The target is nucleoside deoxyribosyltransferase from Demosthenesvirus.

Target sequence: MNIYLAGPMSGIENYNIPEFDRYSKALRDRGYEVHSPADLTRKIHEENPEHIGRLEWHEYLRNDLRNGLLLCERIALMPGWTKSRGARLELHVAHHLKFKVYRIHEDTKLERAYTWGSQVPE

Starting minibinder sequence: LLEELLKLDEEAERRVYQIIFRIDSAALEAAPEPERGRDFQRAADLFYDFADAWDSGASREVLRAKFAAFEREAEEYDRKHGSRTFERILQ

Backbone model:
Amino acid sequence: MNIYLAGPMSGIENYNIPEFDRYSKALRDRGYEVHSPADLTRKIHEENPEHIGRLEWHEYLRNDLRNGLLLCERIALMPGWTKSRGARLELHVAHHLKFKVYRIHEDTKLERAYTWGSQVPE
Amino acid sequence: LLEELLKLDEEAERRVYQIIFRIDSAALEAAPEPERGRDFQRAADLFYDFADAWDSGASREVLRAKFAAFEREAEEYDRKHGSRTFERILQ
């Protein structure tokens, strides 16, 4: 089962990668195919070391969408997601694409979130 | 509204997500001018802060304080810019 991990990265020490990796491992141990911004960011930096610290927010977002979110049918919201512009945007997209929405708690328990239907007021 | 959100049930969760979506959608409409955009974002950030505390299980007293801060900025935004933006978001 494909699942995208959404949560805060920018403005946090080490881009919060250790937390993404901790949640990713927990979900993979349960049999999920996890698409994580941490893995995607590492791949960009390994393939393009000259870009480390030089890419803009929208460039990371484009990669996260193309190579992560849009390959999934499920989204897991990490603690702190409401303060992350990227995570909120990704949830908004996922909502319109009829993703199953989950919250992942600090103890790594995955809980199905009640999601608002497709009726976003205009 | 706050008392409904403090119930921490399925309806409250749906409502919190709905408000977040409405705020994010309104950002595209509310910020043609830099000052208006900054004012909008200040109020929005206060709701995101409330929602984070709400999601994290903060005490009712903390949630009330954060929601009140949001309400003050949202009301000031609508008053300053002659709009009903946050009024509609919270309907």

All structures and binding changes described here are computed predictions, not laboratory observations.

Q: The binder's Tyr48 rests against the target's Arg88 and shares a backbone hydrogen bond with its Thr82. What happens to affinity with Tyr48Asp?

A: Predicted affinity falls sharply. Asp48 cannot be placed reliably, so its contacts are unknown, but a short, charged side chain probably cannot cover the surface that the ring does.

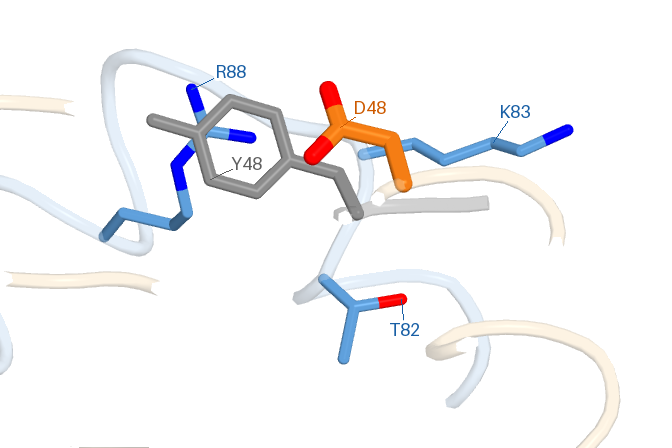
Tyr48Asp, with the old side chain in gray, the new one in orange, and target residues Thr82, Lys83 and Arg88 in blue. Each close-up shows one of several predicted models, with close polar atoms joined by dashes; the text counts only contacts that most of the models share.

Q: The binder's Arg14 touches the target's Tyr114. Is Arg14Glu a gain, a loss or neutral for binding?

A: Neutral, by prediction, so the parent sequence stands. Glu14 still touches Tyr114 and also reaches the target's Trp116, while binder Tyr48 adds a hydrogen bond to target Arg88. The sign of the charge seems to matter little here.

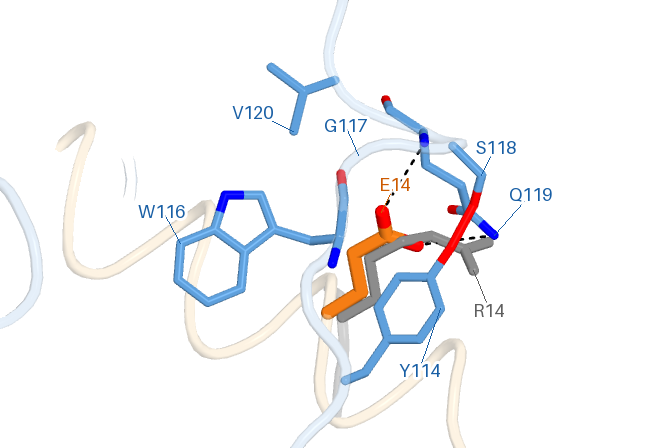
Arg14Glu beside target residues including Tyr114 and Trp116.

Q: The binder's Phe21 nestles among the target's Leu91, His92, His95 and Trp116. Weaker or stronger with Phe21Ile?

A: Weaker, as modelled. Ile21 loses Leu91. Binder Glu10 and Glu13 also leave target Tyr114, and binder Tyr48 loses its bond with target Thr82, although binder Tyr17 gains target Leu77. The branched side chain may fit this site less well than the flat ring.

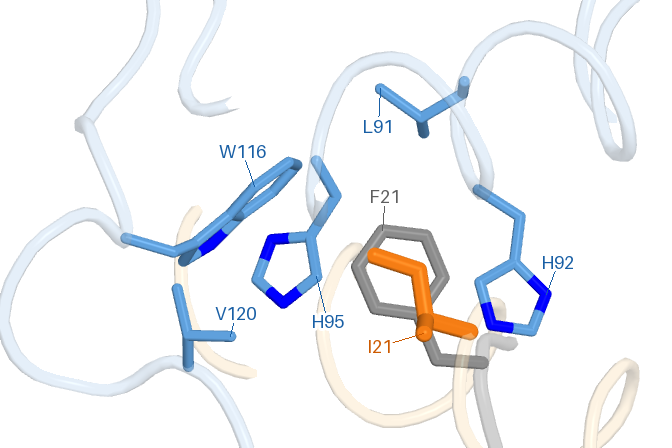
Phe21Ile among target residues including Leu91, His92, His95 and Trp116.

Q: The binder's Glu13 lies against the target's Ala113 and Tyr114. Would you say Glu13Leu pushes affinity up or down?

A: Down, in the prediction. Leu13 touches the same residues, so the contacts do not explain the loss.

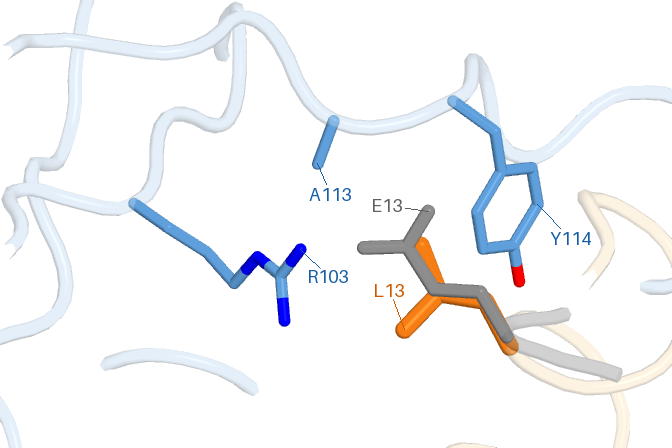
Glu13Leu with the target's Arg103, Ala113 and Tyr114.

Q: Return to the binder's Phe21, set against the target's Leu91, His92, His95 and Trp116. Is Phe21Val likely to harm binding?

A: Yes, it is predicted to. Val21 retains only Trp116, and binder Glu13 slips off target Tyr114. Like isoleucine, valine branches close to the backbone, a shape that may suit this position poorly.

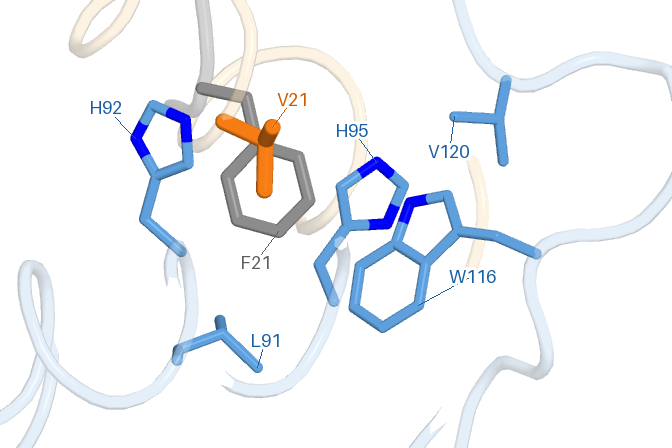
Phe21Val near target residues including Leu91, His92, His95 and Trp116.

Q: The binder's Tyr17 contacts the target's Trp81 and Ala113. How should Tyr17Val bind relative to the parent sequence?

A: Binding is expected to improve, and Tyr17Val joins the parent sequence. Val17 touches the target's Trp116 instead. Elsewhere, binder Asp24 settles against target Arg88, while binder Tyr48 meets target Lys83 and hydrogen-bonds to Arg88. Removing the bulky ring may let the binder's helices seat more closely.

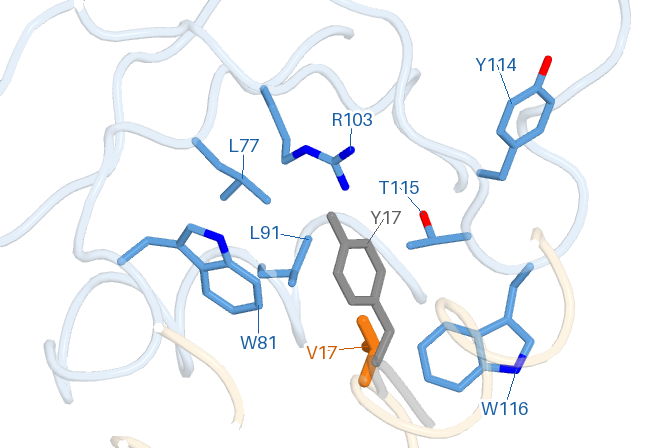
Tyr17Val with target residues including Trp81, Tyr114 and Trp116.

Q: The binder's Glu10 leans on the target's Tyr114. What does Glu10Met do to affinity?

A: Computed affinity holds steady, and the edit is not kept. Met10 still meets Tyr114, though binder Glu13 loses its hold on that residue and binder Phe21 parts from target Trp116. A hydrophobic side chain seems to offer no net advantage here.

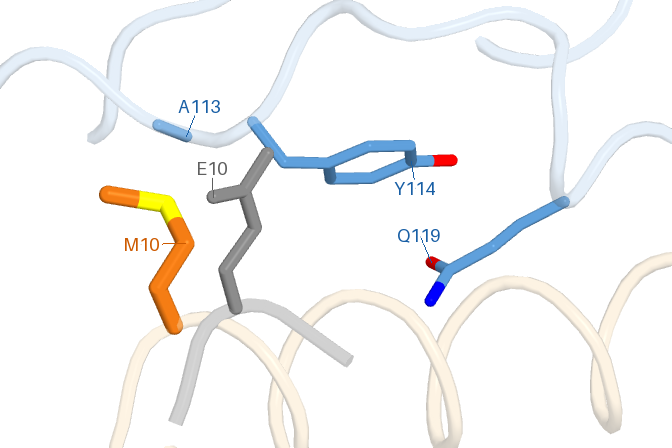
Glu10Met beside the target's Ala113, Tyr114 and Gln119.

Q: The binder's Glu29 has no lasting contact with the target. Would you label Glu29Arg a gain, a loss or neutral?

A: Neutral for predicted binding, leaving the parent sequence unchanged. Arg29 finds no stable partner either, presumably lying too far from the target for its charge to matter.

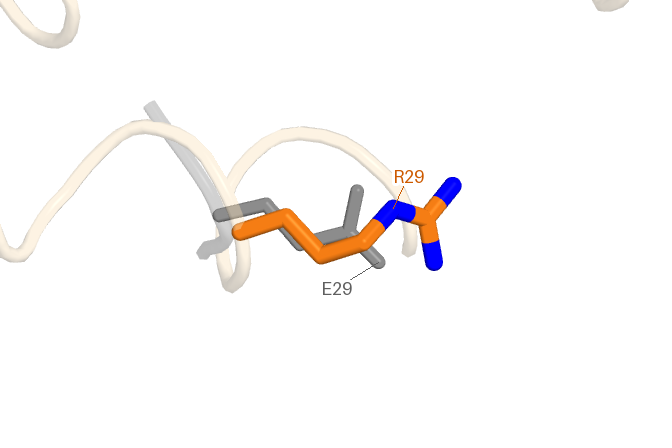
Glu29Arg, with no target residue close enough to be drawn.

Q: In this round, the binder's Glu13 forms a salt bridge with the target's Arg103, touches its Tyr114 and hydrogen-bonds to that tyrosine's backbone. Is binding weaker or stronger with Glu13Val?

A: Neither, as computed, so Glu13 stays. Val13 keeps the Tyr114 contact without the polar bonds, and binder Val17 loses target Trp116. Those bonds may be worth little overall, but the contacts do not explain why valine is tolerated here when leucine was not in the earlier parent sequence.

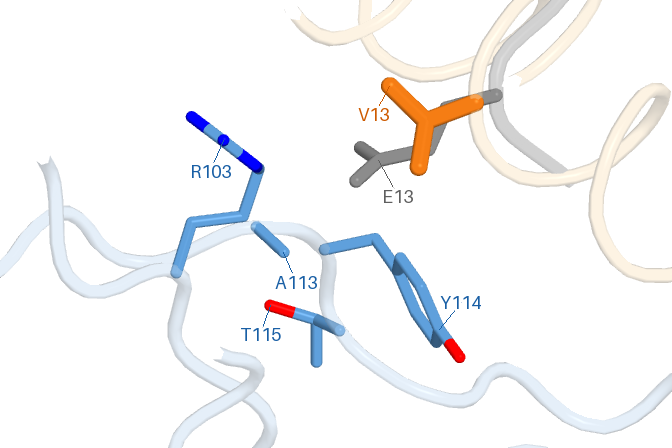
Glu13Val with the target's Arg103, Ala113, Tyr114 and Thr115.

Q: The binder's Asp52 sits against the target's Lys83, forms a salt bridge with it, and has a backbone hydrogen bond with target Thr82. In your view, does Asp52Gln move affinity up or down?

A: Neither direction, the prediction suggests, and Asp52 remains. Gln52 gives up the salt bridge, keeps the other contacts and adds the target's Gly80. The charge may be dispensable because binder Asp49 can also pair with Lys83.

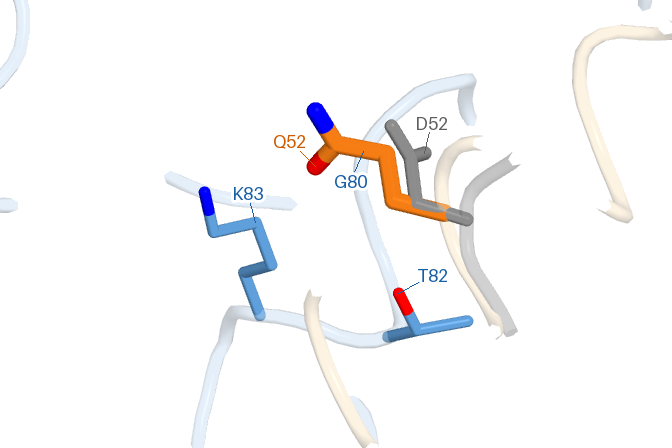
Asp52Gln next to the target's Gly80, Thr82 and Lys83.

Q: The binder's Asp24 lies against the target's Arg88 in a salt bridge. Is Asp24Tyr likely to hurt binding?

A: Yes, and the predicted harm is large. Tyr24 meets the target's Leu89 and His92 instead. Binder Tyr48 loses its hydrogen bond to Arg88, and binder Asp49 and Asp52 loosen their hold on target Lys83. A bulky, neutral ring cannot balance the arginine's charge and probably disturbs the neighbouring contacts too.

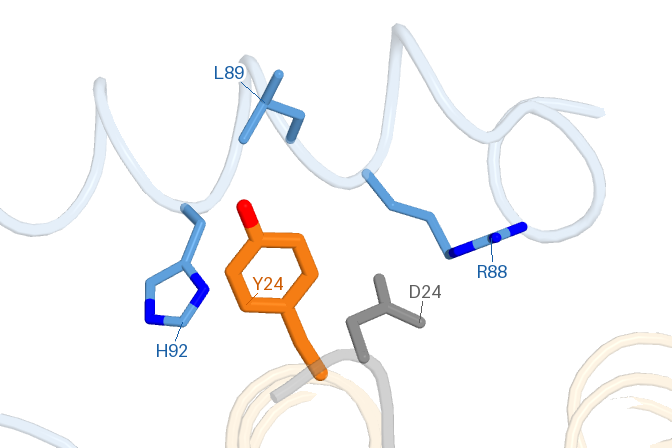
Asp24Tyr with the target's Arg88, Leu89 and His92.

Q: The binder's Phe21 still meets the target's Leu91, His92, His95 and Trp116. What would you expect of Phe21Asn relative to the parent sequence?

A: Predicted binding is comparable, and Phe21 is retained. Asn21 touches only His92, so the contacts do not account for this tolerance. The parent sequence now carries Val17, which may matter, but lost contact alone seems insufficient to explain the isoleucine and valine results.

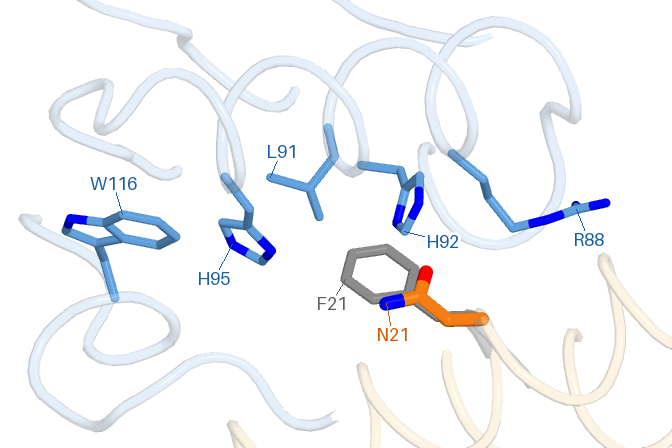
Phe21Asn among the target's Arg88, Leu91, His92, His95 and Trp116.

Q: The binder's Tyr48 now touches the target's Lys83 and Arg88, with a hydrogen bond to Arg88 and a backbone hydrogen bond with target Thr82. What becomes of affinity with Tyr48Phe?

A: Modelled affinity rises, and Tyr48Phe is carried forward alongside Tyr17Val. Phe48 keeps the Thr82 bond and still lies against Arg88, without the hydrogen bond to it or the Lys83 contact. Binder Asp24 fits less snugly on Arg88, and binder Asp52 loses its salt bridge to Lys83. These losses do not explain a gain; perhaps the hydroxyl costs more to strip of water than its bond repays.

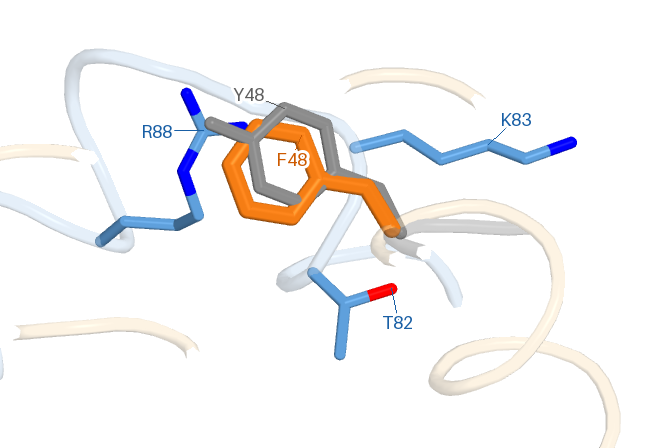
Tyr48Phe beside the target's Thr82, Lys83 and Arg88.

Q: The binder's Phe48 enters this round resting on the target's Arg88, with a backbone hydrogen bond to its Thr82. Gain, loss or neutral for Phe48Glu?

A: A large loss in predicted binding. Glu48 forms a salt bridge with Arg88, but the ring's contacts vanish. Binder Arg14 and Val17 also leave target Trp116, and binder Asp49 draws back from target Lys83. Together with Tyr48Asp, this suggests that the site needs a broad aromatic face more than an opposite charge.

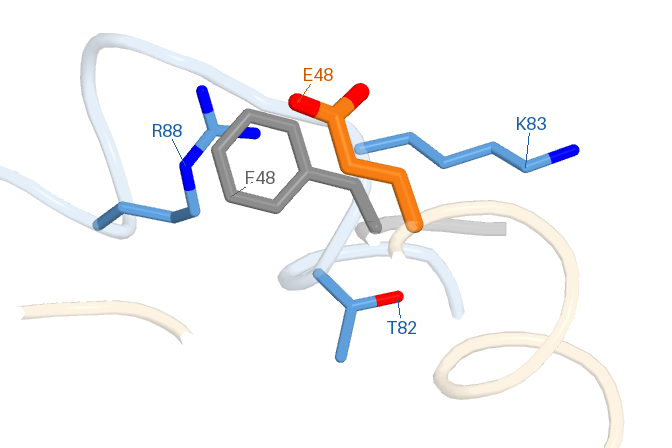
Phe48Glu with the target's Thr82, Lys83 and Arg88.

Q: The binder's Ile20 is tucked against the target's Trp81, Thr82 and Arg88. Weaker or stronger with Ile20His?

A: Much weaker, by prediction. His20 has the same neighbours. Binder Arg14 loses target Trp116, and binder Asp49 eases off target Lys83 as binder Asp52 regains its salt bridge there. These shifts hardly explain so large a drop; a polar ring probably fits badly in a space suited to an aliphatic side chain.

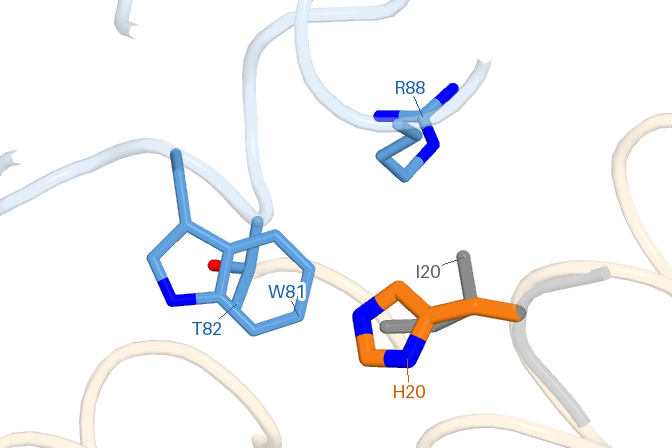
Ile20His amid the target's Trp81, Thr82 and Arg88.

Q: The binder's Phe21 now contacts the target's Leu91, His92 and His95. Do you think Phe21Met sends affinity up or down?

A: Down, as computed. Met21 reaches the same residues, and binder Glu13 and Arg14 even gain target Ala113 and Tyr114, respectively. The contacts leave this decline unexplained.

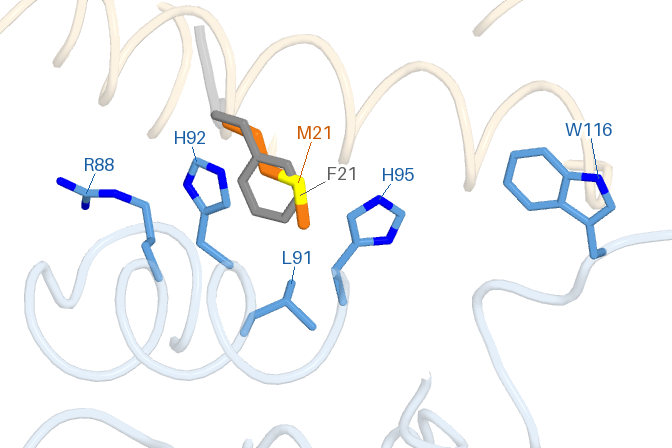
Phe21Met with the target's Arg88, Leu91, His92, His95 and Trp116.

The best design of the series is Tyr17Val/Tyr48Phe, predicted to bind far better than the start, with a confidently modelled interface.

Final sequence: LLEELLKLDEEAERRVVQIIFRIDSAALEAAPEPERGRDFQRAADLFFDFADAWDSGASREVLRAKFAAFEREAEEYDRKHGSRTFERILQ

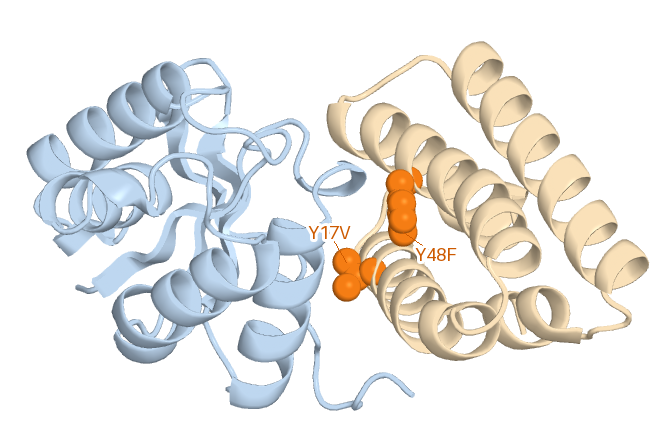
The whole final complex, with the target in pale blue, the binder in pale orange, and the Val17 and Phe48 side chains as orange spheres.

The predictions favor a binder built around the target's Trp81, Thr82 and Arg88. That means an aliphatic Ile20, an acidic Asp24 paired with Arg88, and an aromatic ring at binder position 48, preferably phenylalanine. At binder position 17, compact valine is favored over tyrosine. At position 21, facing the target's Leu91, His92 and His95, phenylalanine outranks isoleucine, valine and methionine, although asparagine is tolerated.

Binder positions 10, 14, 29 and 52 accept the edits tried without predicted benefit, and position 13 gives mixed results. Above all, the predictions argue against an acid at position 48, histidine at position 20, and trading the Asp24 salt bridge for a bulky ring.